The starting design is a 115-residue nanobody with no reliably modelled position on its target, a chemokine interleukin-8-like domain-containing protein from eels (Anguilliformes). All complexes here are computed, and the binding outcomes are predictions drawn from them, not measurements.

Target: MHNIWKCTMLVILLACGITAQLSKLRRPNKGTISCCQSVSKMPITYGVTGYKQQKANGRCVDAIIFYTEKGEVCSHPEAHWVKKKMNEVPMIP

Starting design: QVQLVESGGALVQPGGSLRLSCAASGFSISRALMRWYRQAPGKEREWVAGMLGSSGRASYEDSVKGRFTISRDDARNTVYLQMNSLKPEDTAVYYCNVIFGQIYWGQGTQVTVSS

Modelled complex:
Amino acid sequence: MHNIWKCTMLVILLACGITAQLSKLRRPNKGTISCCQSVSKMPITYGVTGYKQQKANGRCVDAIIFYTEKGEVCSHPEAHWVKKKMNEVPMIP
Amino acid sequence: QVQLVESGGALVQPGGSLRLSCAASGFSISRALMRWYRQAPGKEREWVAGMLGSSGRASYEDSVKGRFTISRDDARNTVYLQMNSLKPEDTAVYYCNVIFGQIYWGQGTQVTVSS
Repeated sequence: MHNIWKCTMLVILLACGITAQLSKLRRPNKGTISCCQSVSKMPITYGVTGYKQQKANGRCVDAIIFYTEKGEVCSHPEAHWVKKKMNEVPMIP
Repeated sequence: QVQLVESGGALVQPGGSLRLSCAASGFSISRALMRWYRQAPGKEREWVAGMLGSSGRASYEDSVKGRFTISRDDARNTVYLQMNSLKPEDTAVYYCNVIFGQIYWGQGTQVTVSS
């Protein structure tokens, strides 16, 4: 009986850990950000004037940050349109 | 060298109006993306309005649409933010921002809306 209880507790702890990691999903920020903690693959359909590349570090994820007329947008580096857009606007140091 | 100097921040009553100015030097605002941001105490800085220099197109954050108007005077190289129907929620330090080769910020001007 003790071994069954221990196995049940271990499974519950693993499930709680997985759920906690999934709940860390980030929404895009509308304002100035210290770093992107989540990214989107949604294309930007309005004016873009530059970009910055962000490497994952701590809470920050790999991202391309586009500087737009509506603020900063956190974009997924692997999105098809992102690489094309990076060729159309300058990188901001 | 690029400089941005904001002015016009003040204490006003709810429902009042205020015009902020951002005097730019070292570049032409007609060739840049000029933006207004604000930062309320304990909050992150947020985008308020922007003007794309090439087209003059203005964009606004939803909560200020119809109350705030961004404009510019190319001869004075100055961007304005006309703020009407001010609410206590508009209380913040307002920053001018430009992207021209790199990102530049002004020092900010304080707007306080209180009875």

Numbering is sequential along each chain, and every replacement is in the binder.

## Variant 1: R57S/G101A

Arg57 in CDR2 becomes serine and Gly101 in CDR3 becomes alanine; neither has established contacts. Predicted binding is essentially unchanged. The binder still lacks a dependable placement, and the start remains the working design.

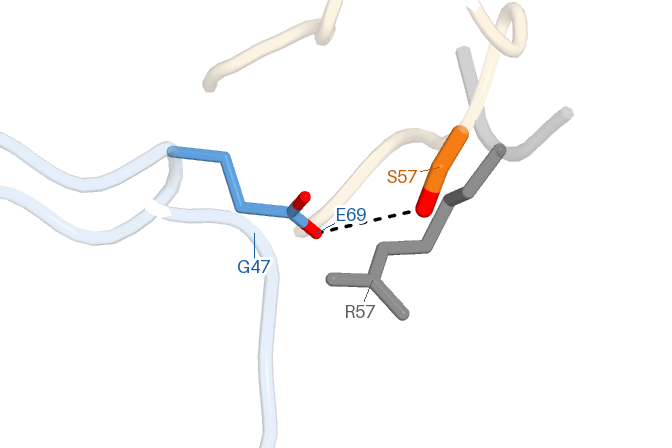
R57S near target Gly47 and Glu69, with the old side chain gray, the new one orange and target residues blue. Each close-up shows one of several predicted models, with close polar atoms joined by dashes; the text follows the consensus of the predictions, so the two can differ.

## Variant 2: L33M/Q102R

Leu33 in CDR1 becomes methionine and Gln102 in CDR3 becomes arginine, again without known partners. This variant is expected to be a far stronger binder and becomes the working design.

A defined pose emerges, with Met33 against target Gly47, Thr49, Thr68 and Glu69, while Arg102 only grazes target Ile92. Flexible methionine may mould to this surface, though the pair does not separate the two contributions.

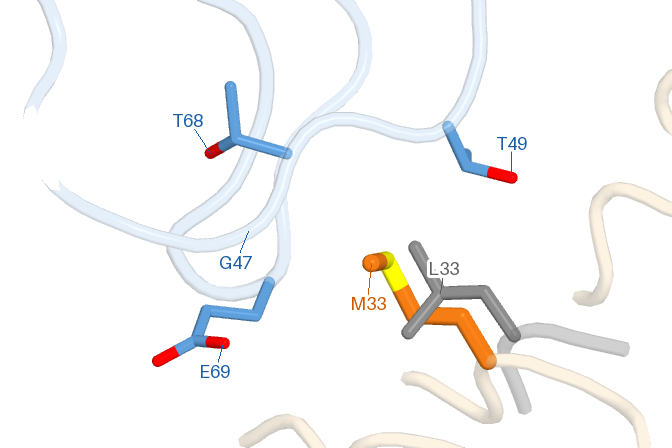
L33M beside target Gly47, Thr49, Thr68 and Glu69.

## Variant 3: S59R

Arginine replaces CDR2 Ser59, which hydrogen-bonds to target Glu69 and rests against Lys70. The variant scores below the working design. Arg59 touches both residues and forms a salt bridge with Glu69, but its positive charge lies close to that of Lys70. Repulsion may outweigh the gain in this pose.

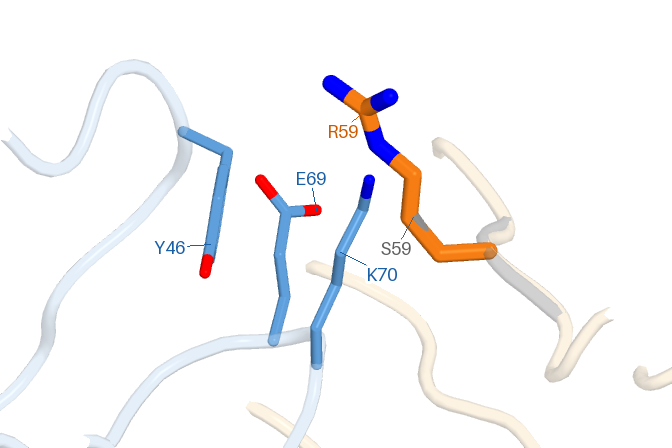
S59R near target Tyr46, Glu69 and Lys70, with the old binder overlaid on the new pose.

## Variant 4: G50A/I103Y

Gly50 in CDR2, just brushing target Glu69, becomes alanine. Ile103 in CDR3, lying against target Tyr67 and Ile92, becomes tyrosine. Predicted binding is much weaker, and no reliable pose remains. Both replacements add bulk, so either could crowd the interface.

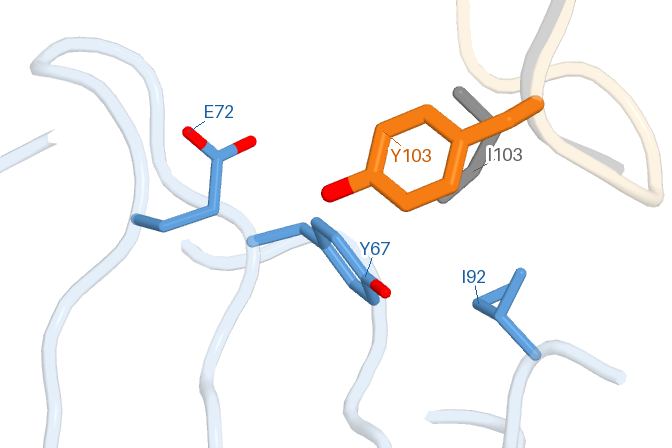
I103Y overlaid on the earlier pose, near target Tyr67, Glu72 and Ile92.

## Variant 5: M34L

Leucine replaces CDR1 Met34, which has no consistent contact with the target. The replacement is expected to enhance affinity and is carried forward.

Leu34 makes no steady contact either. Binder Ser59 gains packing against target Glu69, while binder Tyr37, Trp47 and Ile99 lose contacts with target Glu72, Gly71 and Ile92, respectively. These shifts do not explain the gain. Position 34 usually faces a nanobody's core, so leucine may adjust how CDR1 is supported.

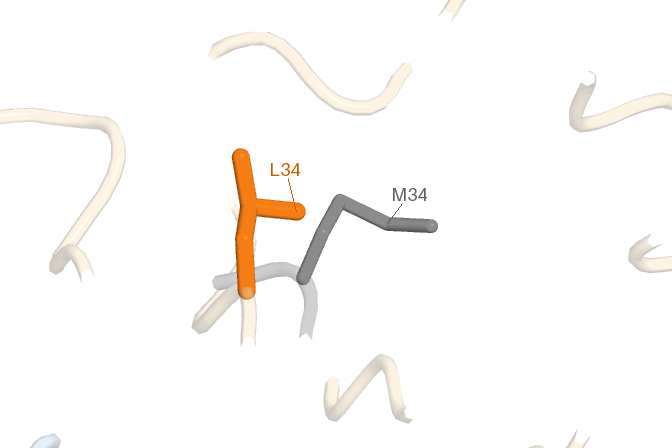
M34L, with no target residue near enough to draw.

## Variant 6: G50L/L52H

Gly50 becomes leucine and Leu52 becomes histidine. Both CDR2 residues lightly touch target Glu69, and Leu52 also skims target Gly47 and Thr49. The variant scores far below the working design and cannot be placed with confidence. Crowding at position 50 is plausible, as is a poor fit for polar histidine.

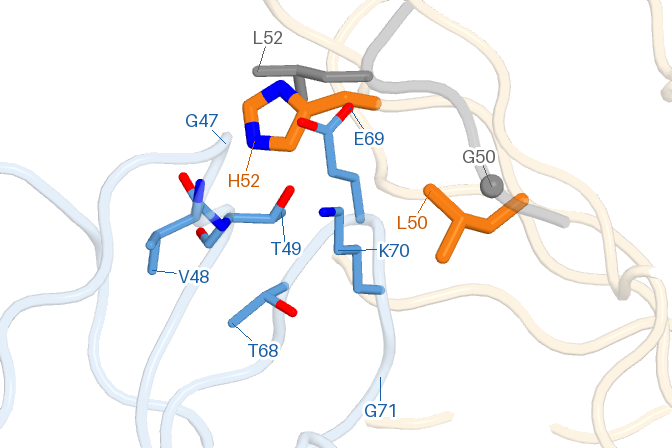
G50L/L52H beside target Gly47 to Thr49 and Thr68 to Gly71.

## Variant 7: G50P/L52F

The same two residues bordering target Glu69 become proline and phenylalanine. This pair is expected to reduce affinity sharply. The pose is again uncertain, although position 52 stays hydrophobic. Proline may distort the backbone, or the aromatic ring may be too large.

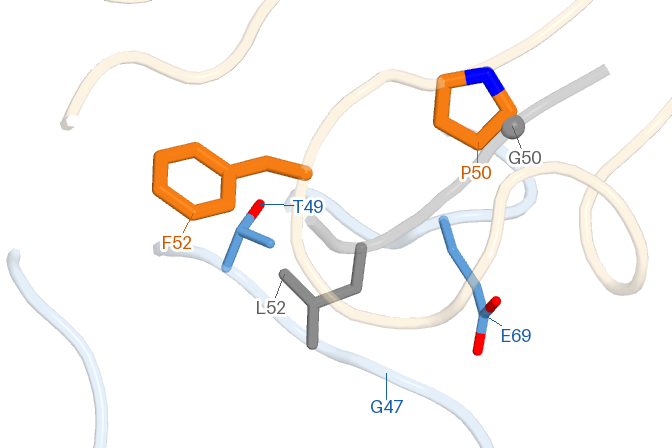
G50P/L52F near target Gly47, Thr49 and Glu69.

## Variant 8: S59R/G101R

Arginines replace Ser59, which contacts target Glu69 and Lys70, and Gly101, which grazes target Ile92 and Pro93. Predicted binding is stronger, and both enter the working design.

Arg59 again forms a salt bridge with Glu69, now without the close approach of like charges at Lys70. Binder Leu52 settles against target Gly47 and Glu69 and gains a backbone hydrogen bond to the latter, while binder Arg35 loses its packing there. Arg101 stays peripheral. Better geometry around Arg59 may explain the contrast with variant 3, but Leu34 and Arg101 are both new since then, so the cause is not isolated.

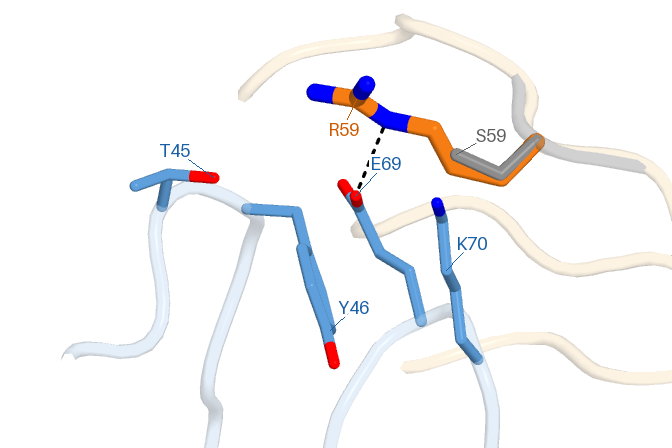
S59R near target Thr45, Tyr46, Glu69 and Lys70, with the old binder overlaid on the new pose.

## Variant 9: S55R/I103F

CDR2 Ser55, hydrogen-bonded to target Glu69, becomes arginine, and Ile103, against target Tyr67 and Ile92, becomes phenylalanine. The result is expected to be a much weaker binder. Arg55 finds no stable partner, whereas Phe103 keeps both neighbours. The lost hydrogen bond is a likely cost, though the ring may also fit less well.

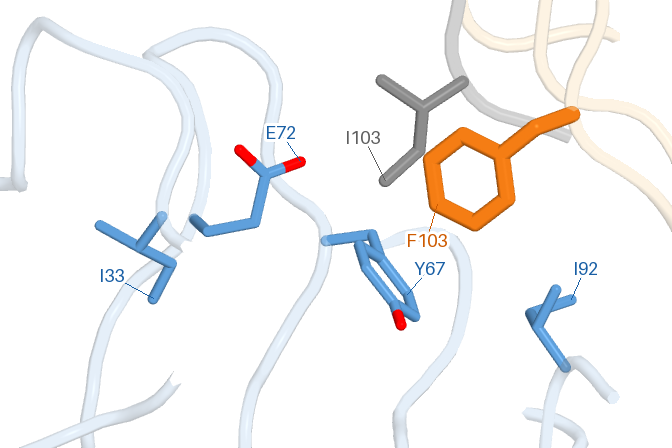
I103F among target Ile33, Tyr67, Glu72 and Ile92.

## Variant 10: G50D/S55T

Aspartate replaces Gly50, at the edge of target Glu69, and threonine replaces Ser55, a hydrogen-bond partner of that glutamate. Predicted binding is far weaker, with no trustworthy pose. Aspartate could crowd or repel Glu69, and threonine's extra methyl could disturb the bond.

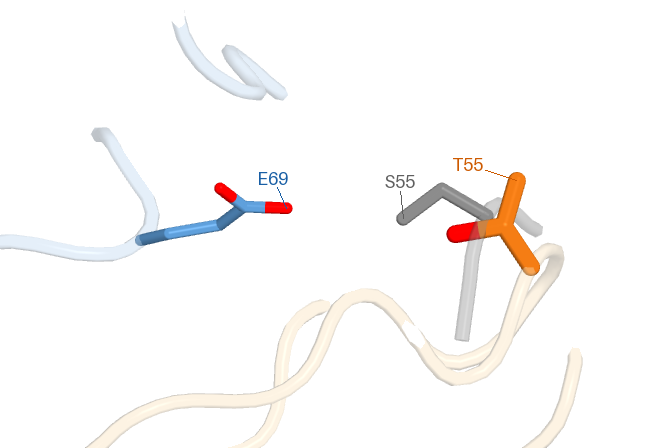
S55T overlaid on the earlier pose, beside target Glu69.

## Variant 11: R59S/I103V

Arg59, salt-bridged to target Glu69, returns to serine, and Ile103, on target Tyr67 and Ile92, shortens to valine. This variant scores below the working design.

Ser59 offers a hydrogen bond in place of the salt bridge, and binder Leu52 loses its bond and packing to Glu69, although binder Arg35 regains packing there. Val103 no longer reaches Ile92. Losses at either site could account for the decline.

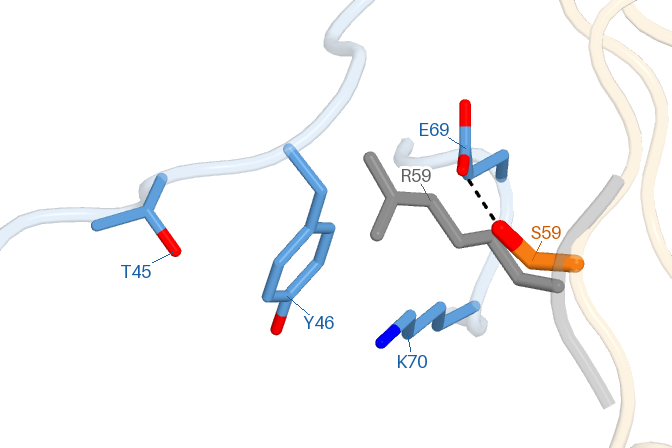
R59S near target Thr45, Tyr46, Glu69 and Lys70.

## Variant 12: M33S/I103M

Met33, now nestled against target Val48, Thr49, Thr68 and Glu69, becomes serine. Ile103, spanning target Tyr67 and Ile92, becomes methionine. Together they are expected to reduce affinity greatly.

Ser33 retains only Thr49, and Met103 only Tyr67. Binder Arg35 and Trp47 lose their hydrogen bonds to the target backbone. New contacts with target Gly71 and Glu72 apparently cannot make up for these losses.

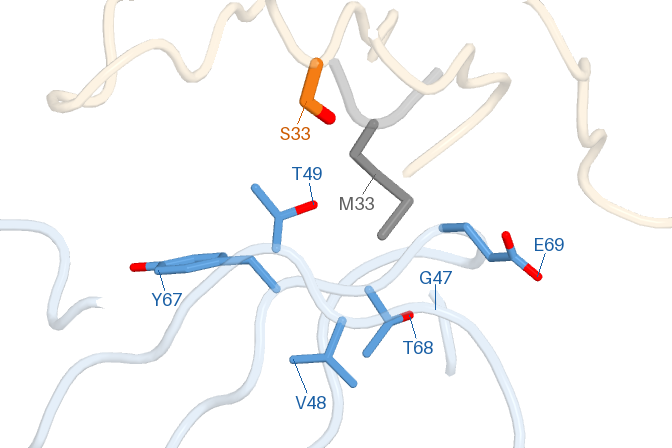
M33S beside target Gly47 to Thr49 and Tyr67 to Glu69.

## Variant 13: I99L

Leucine replaces CDR3 Ile99, which sits against target Thr49, Tyr67 and Ile92. Predicted binding is much weaker, and the binder loses its defined placement. The two side chains share size and hydrophobicity, suggesting that isoleucine's branch next to the backbone matters for fit or for CDR3 shape.

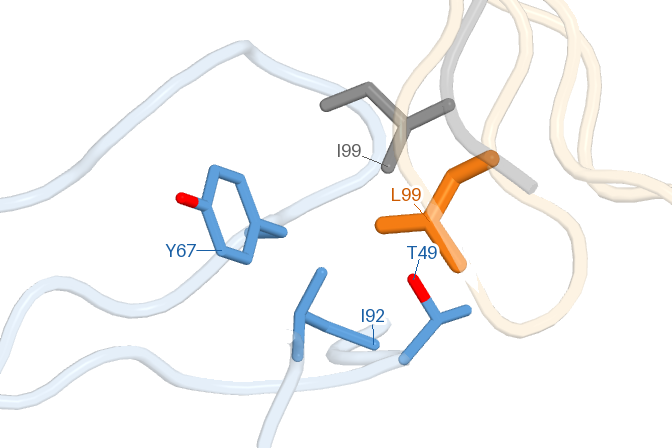
I99L near target Thr49, Tyr67 and Ile92.

## Variant 14: R59Y/I99R

Tyrosine replaces Arg59, beside target Glu69 and Lys70, and arginine replaces Ile99, on target Thr49, Tyr67 and Ile92. The variant scores far below the working design and has no dependable pose. Tyrosine cannot form the salt bridge, and arginine would bring charge to a largely nonpolar patch; either may contribute.

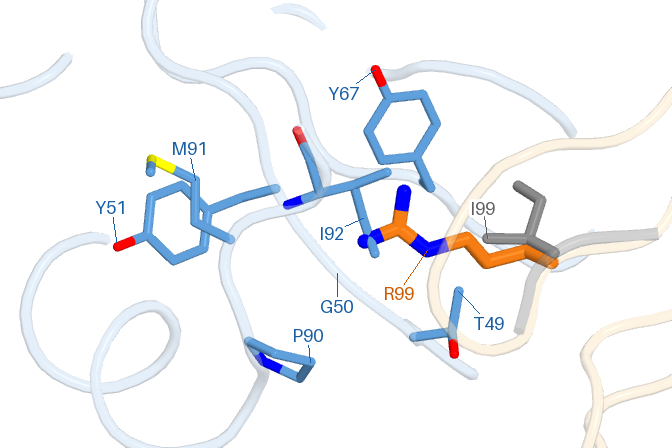
I99R overlaid on the earlier pose, among target residues including Thr49, Tyr67 and Ile92.

## Variant 15: M33L

Met33, against target Val48, Thr49, Thr68 and Glu69, reverts to leucine. This is expected to be a weaker binder. Leu33 exchanges the Val48 contact for target Tyr67 and keeps the rest. The single replacement isolates an advantage for methionine, perhaps the reach of its unbranched chain, although the pose survives without it.

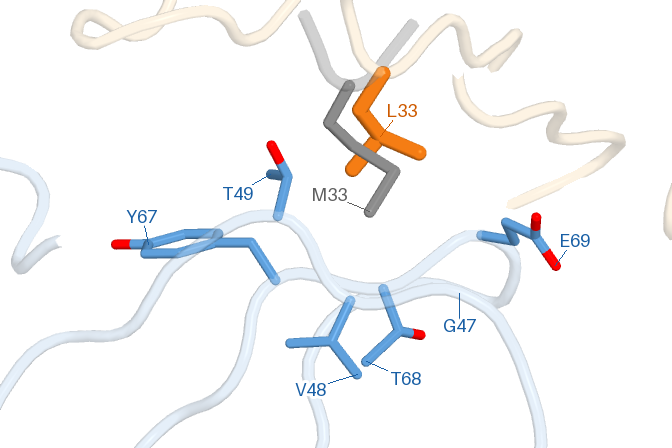
M33L beside target Gly47 to Thr49 and Tyr67 to Glu69.

## Variant 16: R35H/G50S

CDR1 Arg35, which hydrogen-bonds to the backbone of target Thr68 and forms a salt bridge with Glu72, becomes histidine. Gly50, skimming target Glu69, becomes serine. Predicted binding is far weaker, and the placement is unresolved. Histidine, shorter and mostly neutral, probably cannot sustain arginine's interactions, and serine may add crowding.

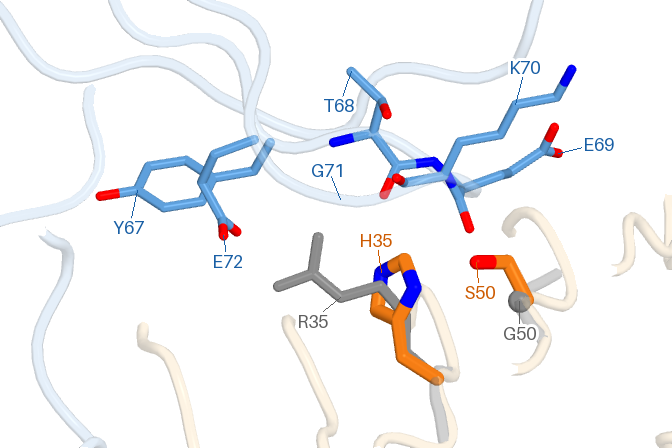
R35H/G50S overlaid on the earlier pose, along target Tyr67 to Glu72.

## Variant 17: R35S

Serine replaces Arg35, the partner of target Thr68 and Glu72. This alone is expected to reduce affinity severely. No reliable pose remains even with Gly50 intact, which supports an anchoring role for the long, positive side chain.

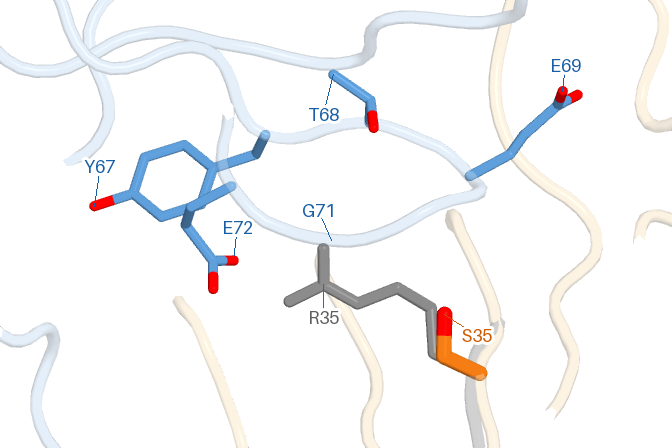
R35S overlaid on the earlier pose, near target residues including Thr68, Glu69 and Glu72.

## The resulting design

Variant 8 is the best overall, carrying L33M/M34L/S59R/G101R/Q102R. It is expected to be a far stronger binder than the start, although its interface is modelled with only moderate confidence.

Final design: QVQLVESGGALVQPGGSLRLSCAASGFSISRAMLRWYRQAPGKEREWVAGMLGSSGRARYEDSVKGRFTISRDDARNTVYLQMNSLKPEDTAVYYCNVIFRRIYWGQGTQVTVSS

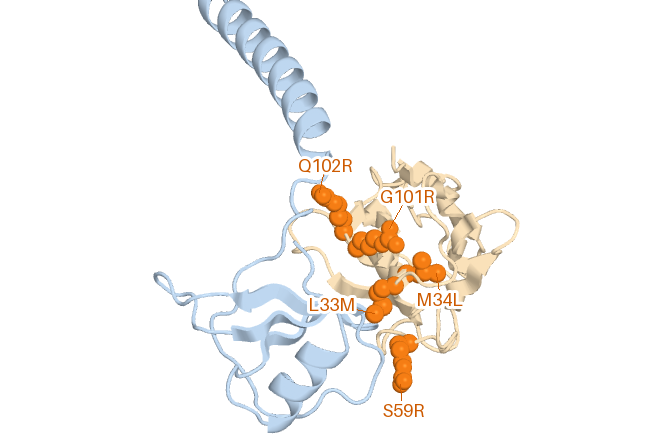
The final complex, with the target pale blue, the binder pale orange and side chains that differ from the start as orange spheres.

The predictions favor polar and positive partners for the target's Thr68 to Glu72 segment. Binder Arg35 holds Glu72 and the Thr68 backbone, while target Glu69 is surrounded by binder Ser55, Arg59, Leu52 and framework Trp47. Arginine at 59 appears useful when its charge stays clear of target Lys70.

They also favor closely fitted hydrophobic side chains: Met33 against target Val48 and Thr49, and isoleucines at binder positions 99 and 103 against target Tyr67 and Ile92. Binder Leu34 seems to help indirectly, while the individual value of Arg101 and Arg102 is unresolved.

The clearest replacements to avoid are R35S, I99L and, less severely, M33L. Every variant altering binder Gly50, Leu52, Ser55 or Ile103 also has weaker predicted binding, so the predictions favor keeping them, although each is changed only alongside another replacement.